How does a nanobody grip a surface where oily side chains lie among charged ones? It has to cover the former without stranding the latter. That is the problem posed by this site, made of helices, strands and loops, on a bacteriophage protein from Xenorhabdus.

Target: MINERLIFTETELSEFNDLMINSFLAQKLNLPLSGNARIWFAGEVDVQLKDGTKFDFNDPNIALPLIVKNKINIDHRESIKVGALASLSGFQHISAVDKAPVRAAMKVLLMMDRIEL

Starting nanobody: QVQLVESGGGLVQAGGSLRLACIASGRTSSIRSMAWFRQAPGKEREFVAAIILKYDFPYYGESVKGRFTISRDNAKNTVYLQMNRLKPEDTAVYFCAADRKSLTPQTDPSDYDFWGQGTQVTVSS

Predicted complex (target, then binder):
């Protein structure tokens, strides 16, 4: 793995699709990926864990605990016409804007040094 | 100004294995992804597999699921396609392709700027 700390810039993250976000989140969280987890197909967005369950930040049961545990702010202020600004509490420079508020929060997680589940 | 040269093609019995290699030369520092496509006579080029080099991120077409593996040599601009459990339907000319633009998975031939000459893979029954 070239990026062993799995810390990405906002520019890099602007090019990621949901499959890449899910894959890097699962790796950053050190989740037990299945033996086929690095066999990803165009059009798929989730990743599979060893127990057969799927990791997908589009599932609120996955995303909400991550947002709360890691203290991610989501700001829908009027100046942001489409989507939301997500930021790390206490570190406003670690932030991302996305039309999908939860994806903005996931991007902040991928900008942080470490994240917890 | 990127040149791609494939190797490793040949004749193999059904159920057998082959390993293709693609060596990139020229201004290779700008390459962001490398891919394999294949083309059987009378058909359009079909996406097989690709790897986003910066992240070592592989992805595959549905028809090769679980049978083919794409990988790279970290020290060289070389990408491999390990083809296992080959079927007669895998018979095709296999092309290496490269893209300098995107870090997002791409499966359309038009997304790739540079192409090799192709290598023939023939799987006998």

Every structure and outcome here comes from computation, not experiment. Numbering runs sequentially along each chain rather than by an antibody scheme. Swaps are always in the binder, and each candidate is built on and compared with the incumbent, the best design so far.

## Candidate 1

Do F57W and L103F make this binder stickier to the target?

Result: No, it is predicted to be less sticky, and the incumbent stays. In CDR2, F57 rests against the target's L19, M20, S23, F24 and W40, while CDR3's L103 touches target E15 and hydrogen-bonds to it through the backbone. Larger rings may crowd these spots, but the candidate has no reliable pose to check.

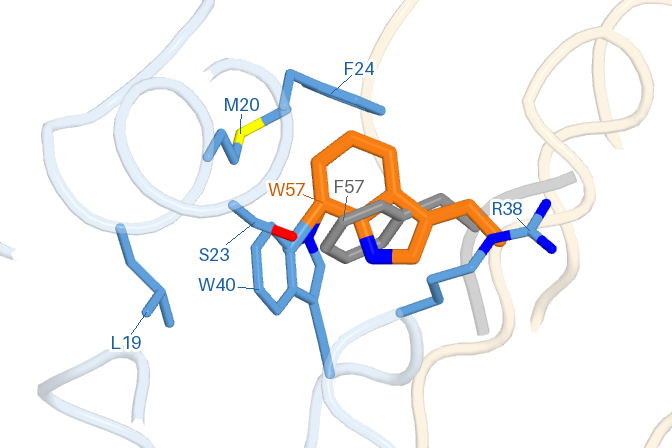
F57W near target M20, F24 and W40, with the old side chain gray, the new one orange and target residues blue. Throughout, dashed lines are the polar contacts of just the one model drawn; the description keeps to bonds found in a majority of the models.

## Candidate 2

Do Y55L, D56S and P105D strengthen the binder's hold?

Result: No, predicted binding gets much weaker. Y55 covers the target's F8, F16, M20 and F24 and hydrogen-bonds to E12. D56 forms a salt bridge with target R38, and P105 lies on N17 and M20. The swaps remove a ring and a charge partner and put an acid near oily M20. Any could contribute, and the new arrangement is uncertain.

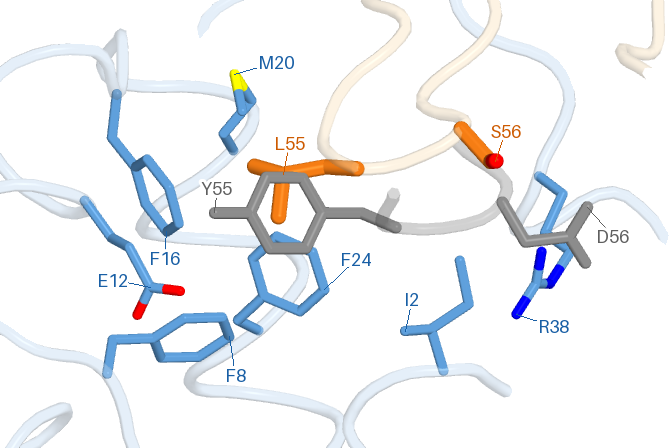
Y55L and D56S near target E12, F16, F24 and R38.

## Candidate 3

How would you characterise binding after F57L, P58K and P105V?

Result: Essentially unchanged in the prediction, so the incumbent remains. L57 keeps the target's F24 and W40 but leaves L19 and M20, V105 finds no steady partner, and D56 loses target R38. Meanwhile K58 makes backbone-to-backbone hydrogen bonds with R38 and W40, and Y59 settles against target W40, F41 and A42. Gains and losses appear to cancel.

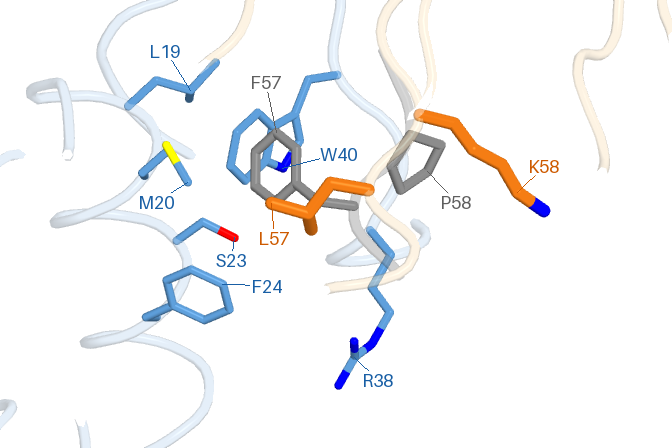
F57L and P58K beside target F24, R38 and W40.

## Candidate 4

What do I52T and T104W do to affinity?

Result: Predicted affinity decreases. I52 touches the target's M20, while T104 touches N17 and hydrogen-bonds to the E15 backbone. Threonine offers methionine less oily surface, and tryptophan may be too bulky at 104, though the pose is too uncertain to tell.

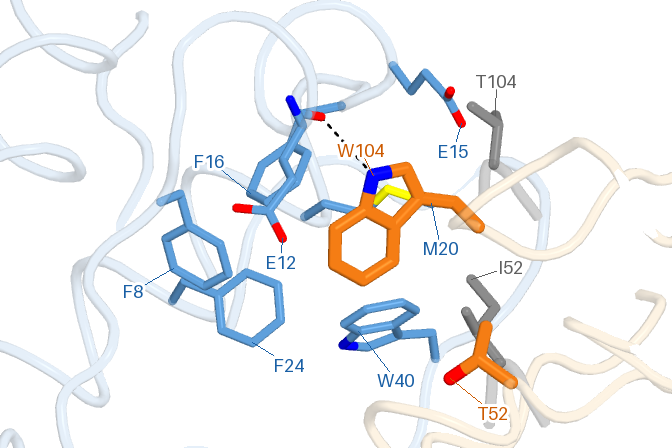
T104W and I52T near target E15 and M20.

## Candidate 5

How would R32Y, Y59E and S102I change the interaction?

Result: They are expected to weaken it greatly. R32, in CDR1, has a salt bridge with the target's E15 that tyrosine cannot make. Y59 only grazes target W40, as S102 does E15. An acid beside that aromatic ring may be unwelcome, but no dependable structure emerges.

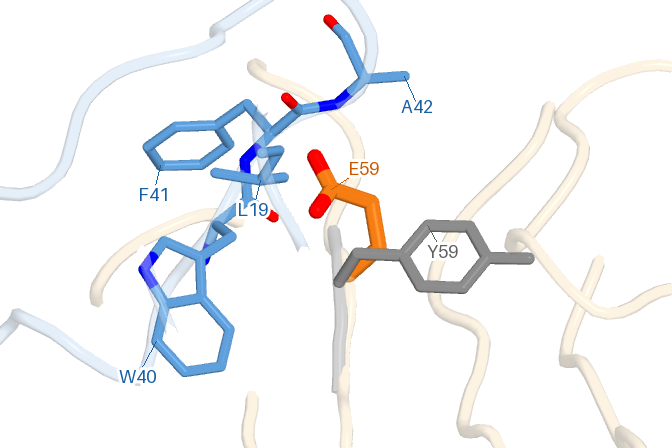
Y59E near target W40 and F41, with the variant laid onto the earlier design's pose.

## Candidate 6

Is the R32M, L53Y, Y55M variant tighter or looser than the incumbent?

Result: Much looser, as modelled. Methionine can reproduce neither R32's salt bridge with target E15 nor Y55's hydrogen bond to target E12, while L53 has no steady contact to lose. Giving up both polar links may be costly, although this variant cannot be placed with confidence.

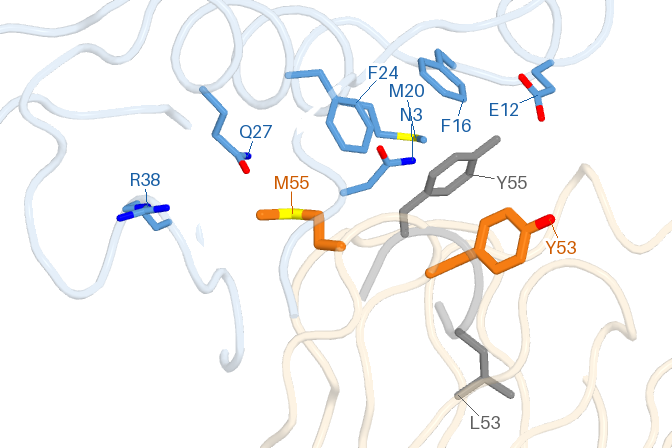
Y55M and L53Y near target E12, F16 and F24.

## Candidate 7

Do Y55R and F57G make the binder stickier?

Result: No, far less sticky by prediction. Both rings covering the target's M20 and F24 go, replaced by a charge and by no side chain at all. That plausibly leaves the oily patch poorly covered, though there is no trustworthy pose to confirm it.

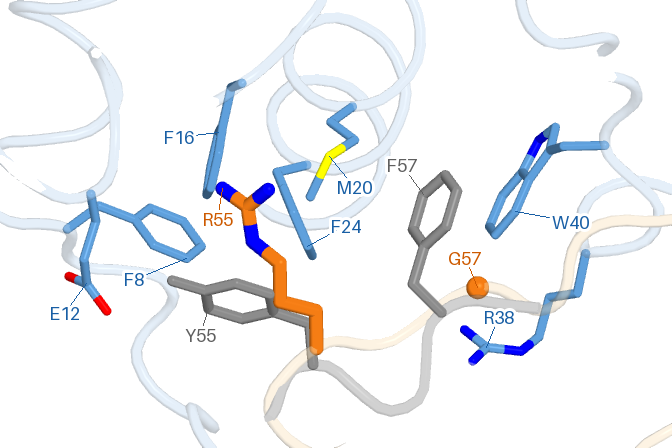
Y55R and F57G near target M20, F24 and W40, with the variant laid onto the earlier design's pose.

## Candidate 8

Do T104N and P105Y strengthen the hold?

Result: No, computed binding stays roughly where it was. N104 gives up threonine's contacts with the target's E15 and N17. Y105 leaves target M20, but lies against N17 and L19 and hydrogen-bonds to N17. It looks like an even trade, and the starting design is still the incumbent.

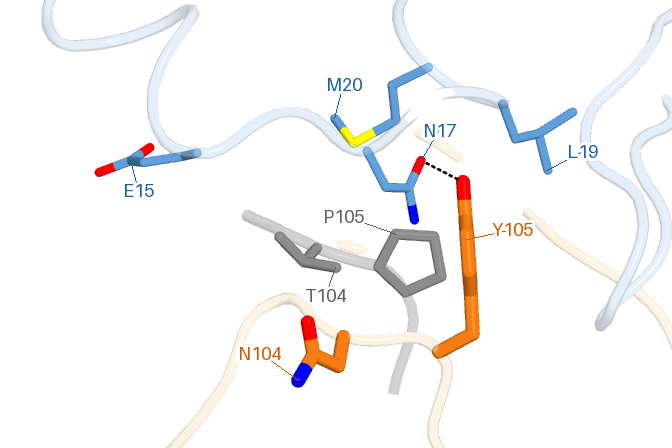
P105Y and T104N near target E15, N17 and L19.

## Candidate 9

What binding outcome follows from I52H, Y59W and T107A?

Result: Severely impaired predicted binding. I52 rests on the target's M20, whereas Y59 and T107 merely brush W40 and A42. A polar ring at 52 or a larger one at 59 might fit badly, but without a credible pose the cause stays open.

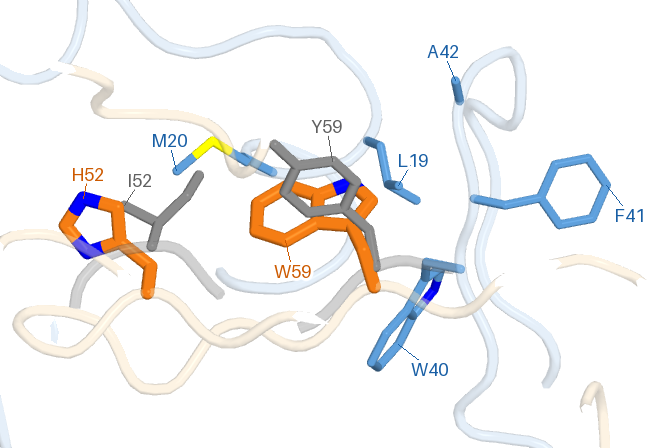
Y59W and I52H near target M20, W40 and F41.

## Candidate 10

How do F57G and Y59S affect affinity?

Result: Modelled affinity decreases. G57 keeps none of phenylalanine's contacts, and S59 only skims the target's W40 and F41. The binder shifts, bringing K54 to target I7 and F8, and D56 to target R5. These links apparently fail to repay the loss of others, including I52 with M20 and Y55's hydrogen bond to E12.

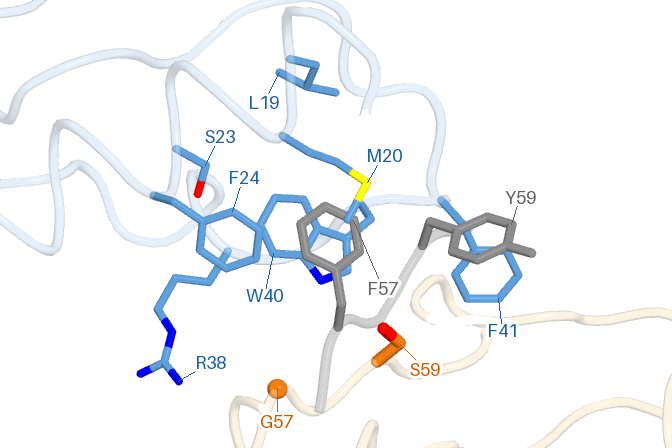
F57G and Y59S near target F24, W40 and F41.

## Candidate 11

How would R32Y, L53E and S102T alter the interaction?

Result: They would weaken it, the prediction says. Neither Y32 nor E53 steadily touches the target. T102 gains a hydrogen bond to target E15, but R32's salt bridge and T104's hydrogen bond to that residue both disappear, which may leave it less well held.

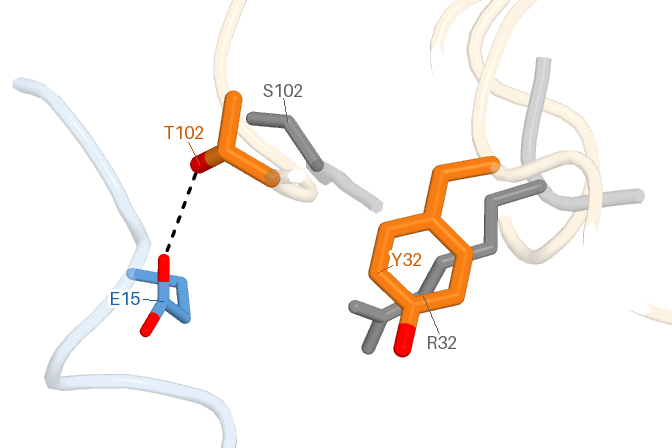
S102T and R32Y near target E15.

## Candidate 12

Is the T104R, P105M variant tighter or looser?

Result: Much tighter in the prediction, and it becomes the incumbent. M105 lies against the target's L19, M20 and A42, where proline touched N17 and M20. A long, flexible, nonpolar side chain seems suited to this patch. R104 drops threonine's hydrogen bond and leans on target E15, without forming a salt bridge. S102 now hydrogen-bonds to E15 and Y59 rests on target W40, while F57 releases L19 and P58 loosens from W40. Neither swap can claim the gain alone.

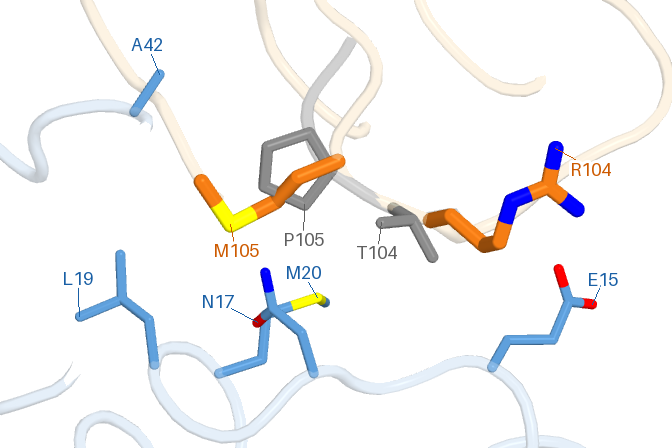
P105M and T104R beside target E15, L19, M20 and A42.

## Candidate 13

Do R32K and P58Y make the binder stickier?

Result: Yes, stickier as computed, and both swaps carry forward. In this incumbent R32 already lacks a steady contact, and K32 adds none. P58 only grazes the target's R38 and W40, whereas Y58 pairs with both through backbone hydrogen bonds. Proline has no backbone NH to donate, so replacing it plausibly permits this pairing. K58 paired likewise in candidate 3, though with no net gain alongside its companion swaps.

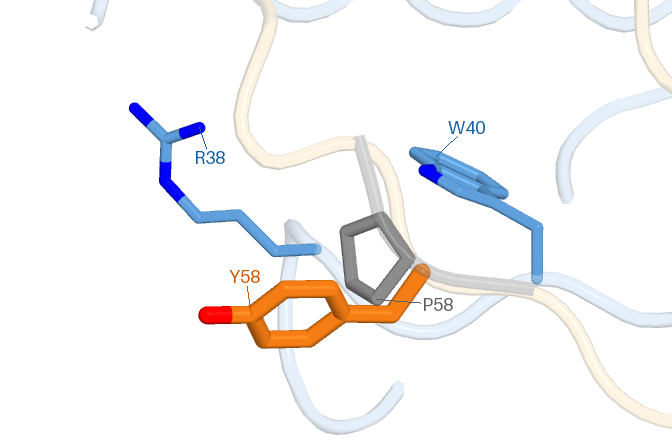
P58Y beside target R38 and W40.

## Candidate 14

Do Y55L, D56V and F57S strengthen the hold?

Result: Yes, predicted binding strengthens, giving a new incumbent. L55 keeps the target's F16 and F24 and a backbone hydrogen bond to R38, but gives up F8, E12 and M20. V56 offers target I2 a nonpolar neighbour in place of aspartate. S57 retains only W40, and I52 leaves M20. In CDR3, M105 gains target W40 and L103 packs against E12 and E15.

Smaller CDR2 residues may let CDR3 settle closer, though the contacts do not fully explain the gain. Y55L also appears in the much weaker candidate 2, so its surroundings seem to matter.

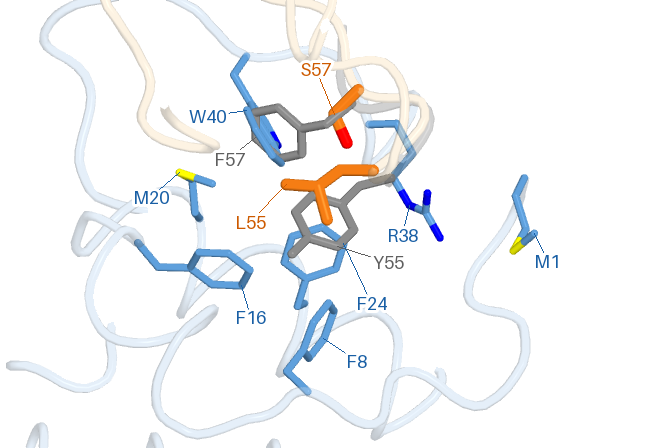
Y55L and F57S near target F16, F24 and W40.

## Candidate 15

How would you characterise binding after L55W and R104K?

Result: About unchanged in the model, so neither swap is kept. W55 adds the target's F8 and E12 to leucine's contacts, and K104 stays on E15, adding a backbone hydrogen bond. However, L103 loses its packing on E12 and E15, and Y58 its packing on target R38, perhaps offsetting those gains.

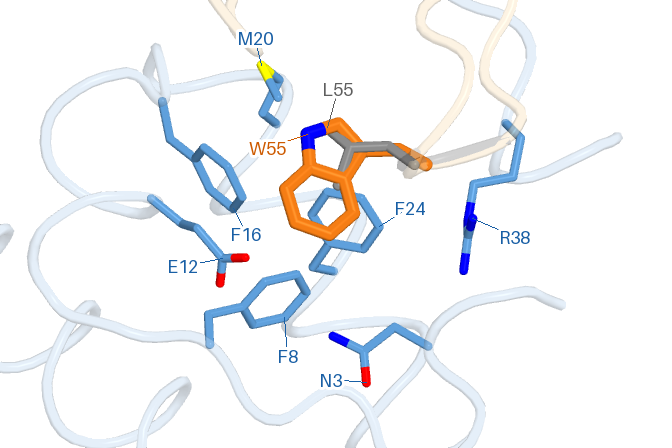
L55W near target F8, E12, F16 and F24.

## What this target wants

The best design is candidate 14, predicted to bind far better than the start, with a confidently modelled interface. It carries R32K, Y55L, D56V, F57S, P58Y, T104R and P105M.

Final nanobody: QVQLVESGGGLVQAGGSLRLACIASGRTSSIKSMAWFRQAPGKEREFVAAIILKLVSYYYGESVKGRFTISRDNAKNTVYLQMNRLKPEDTAVYFCAADRKSLRMQTDPSDYDFWGQGTQVTVSS

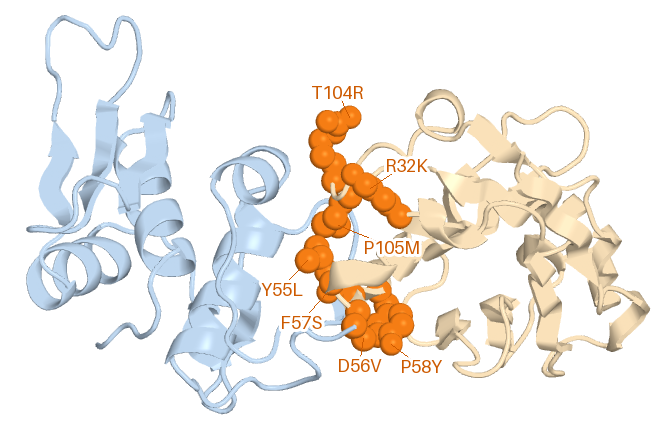
The whole final complex, with the target pale blue, the binder pale orange and side chains that differ from the start as orange spheres.

The predictions favor backbone pairing along the target's R38 to A42, through a non-proline residue at binder position 58 and the framework's Y60, whose ring also covers I39 and F41. They favor nonpolar cover too: methionine at 105 for target L19, M20 and W40, leucine or tryptophan at 55 for F16 and F24, and valine at 56 for I2. Around the acids, binder K54 pairs with E12 and K65 with E44, while L103 and a long basic residue at 104 lie against E15.

They discourage stripping position 57 to glycine, although serine works once its neighbours have changed. Candidates with polar residues at 52, no positive charge at 32, or Y59 replaced all fare worse, always in company with other swaps. Extra bulk is no dependable remedy: what the predictions favor is a set of side chains that fit this surface together.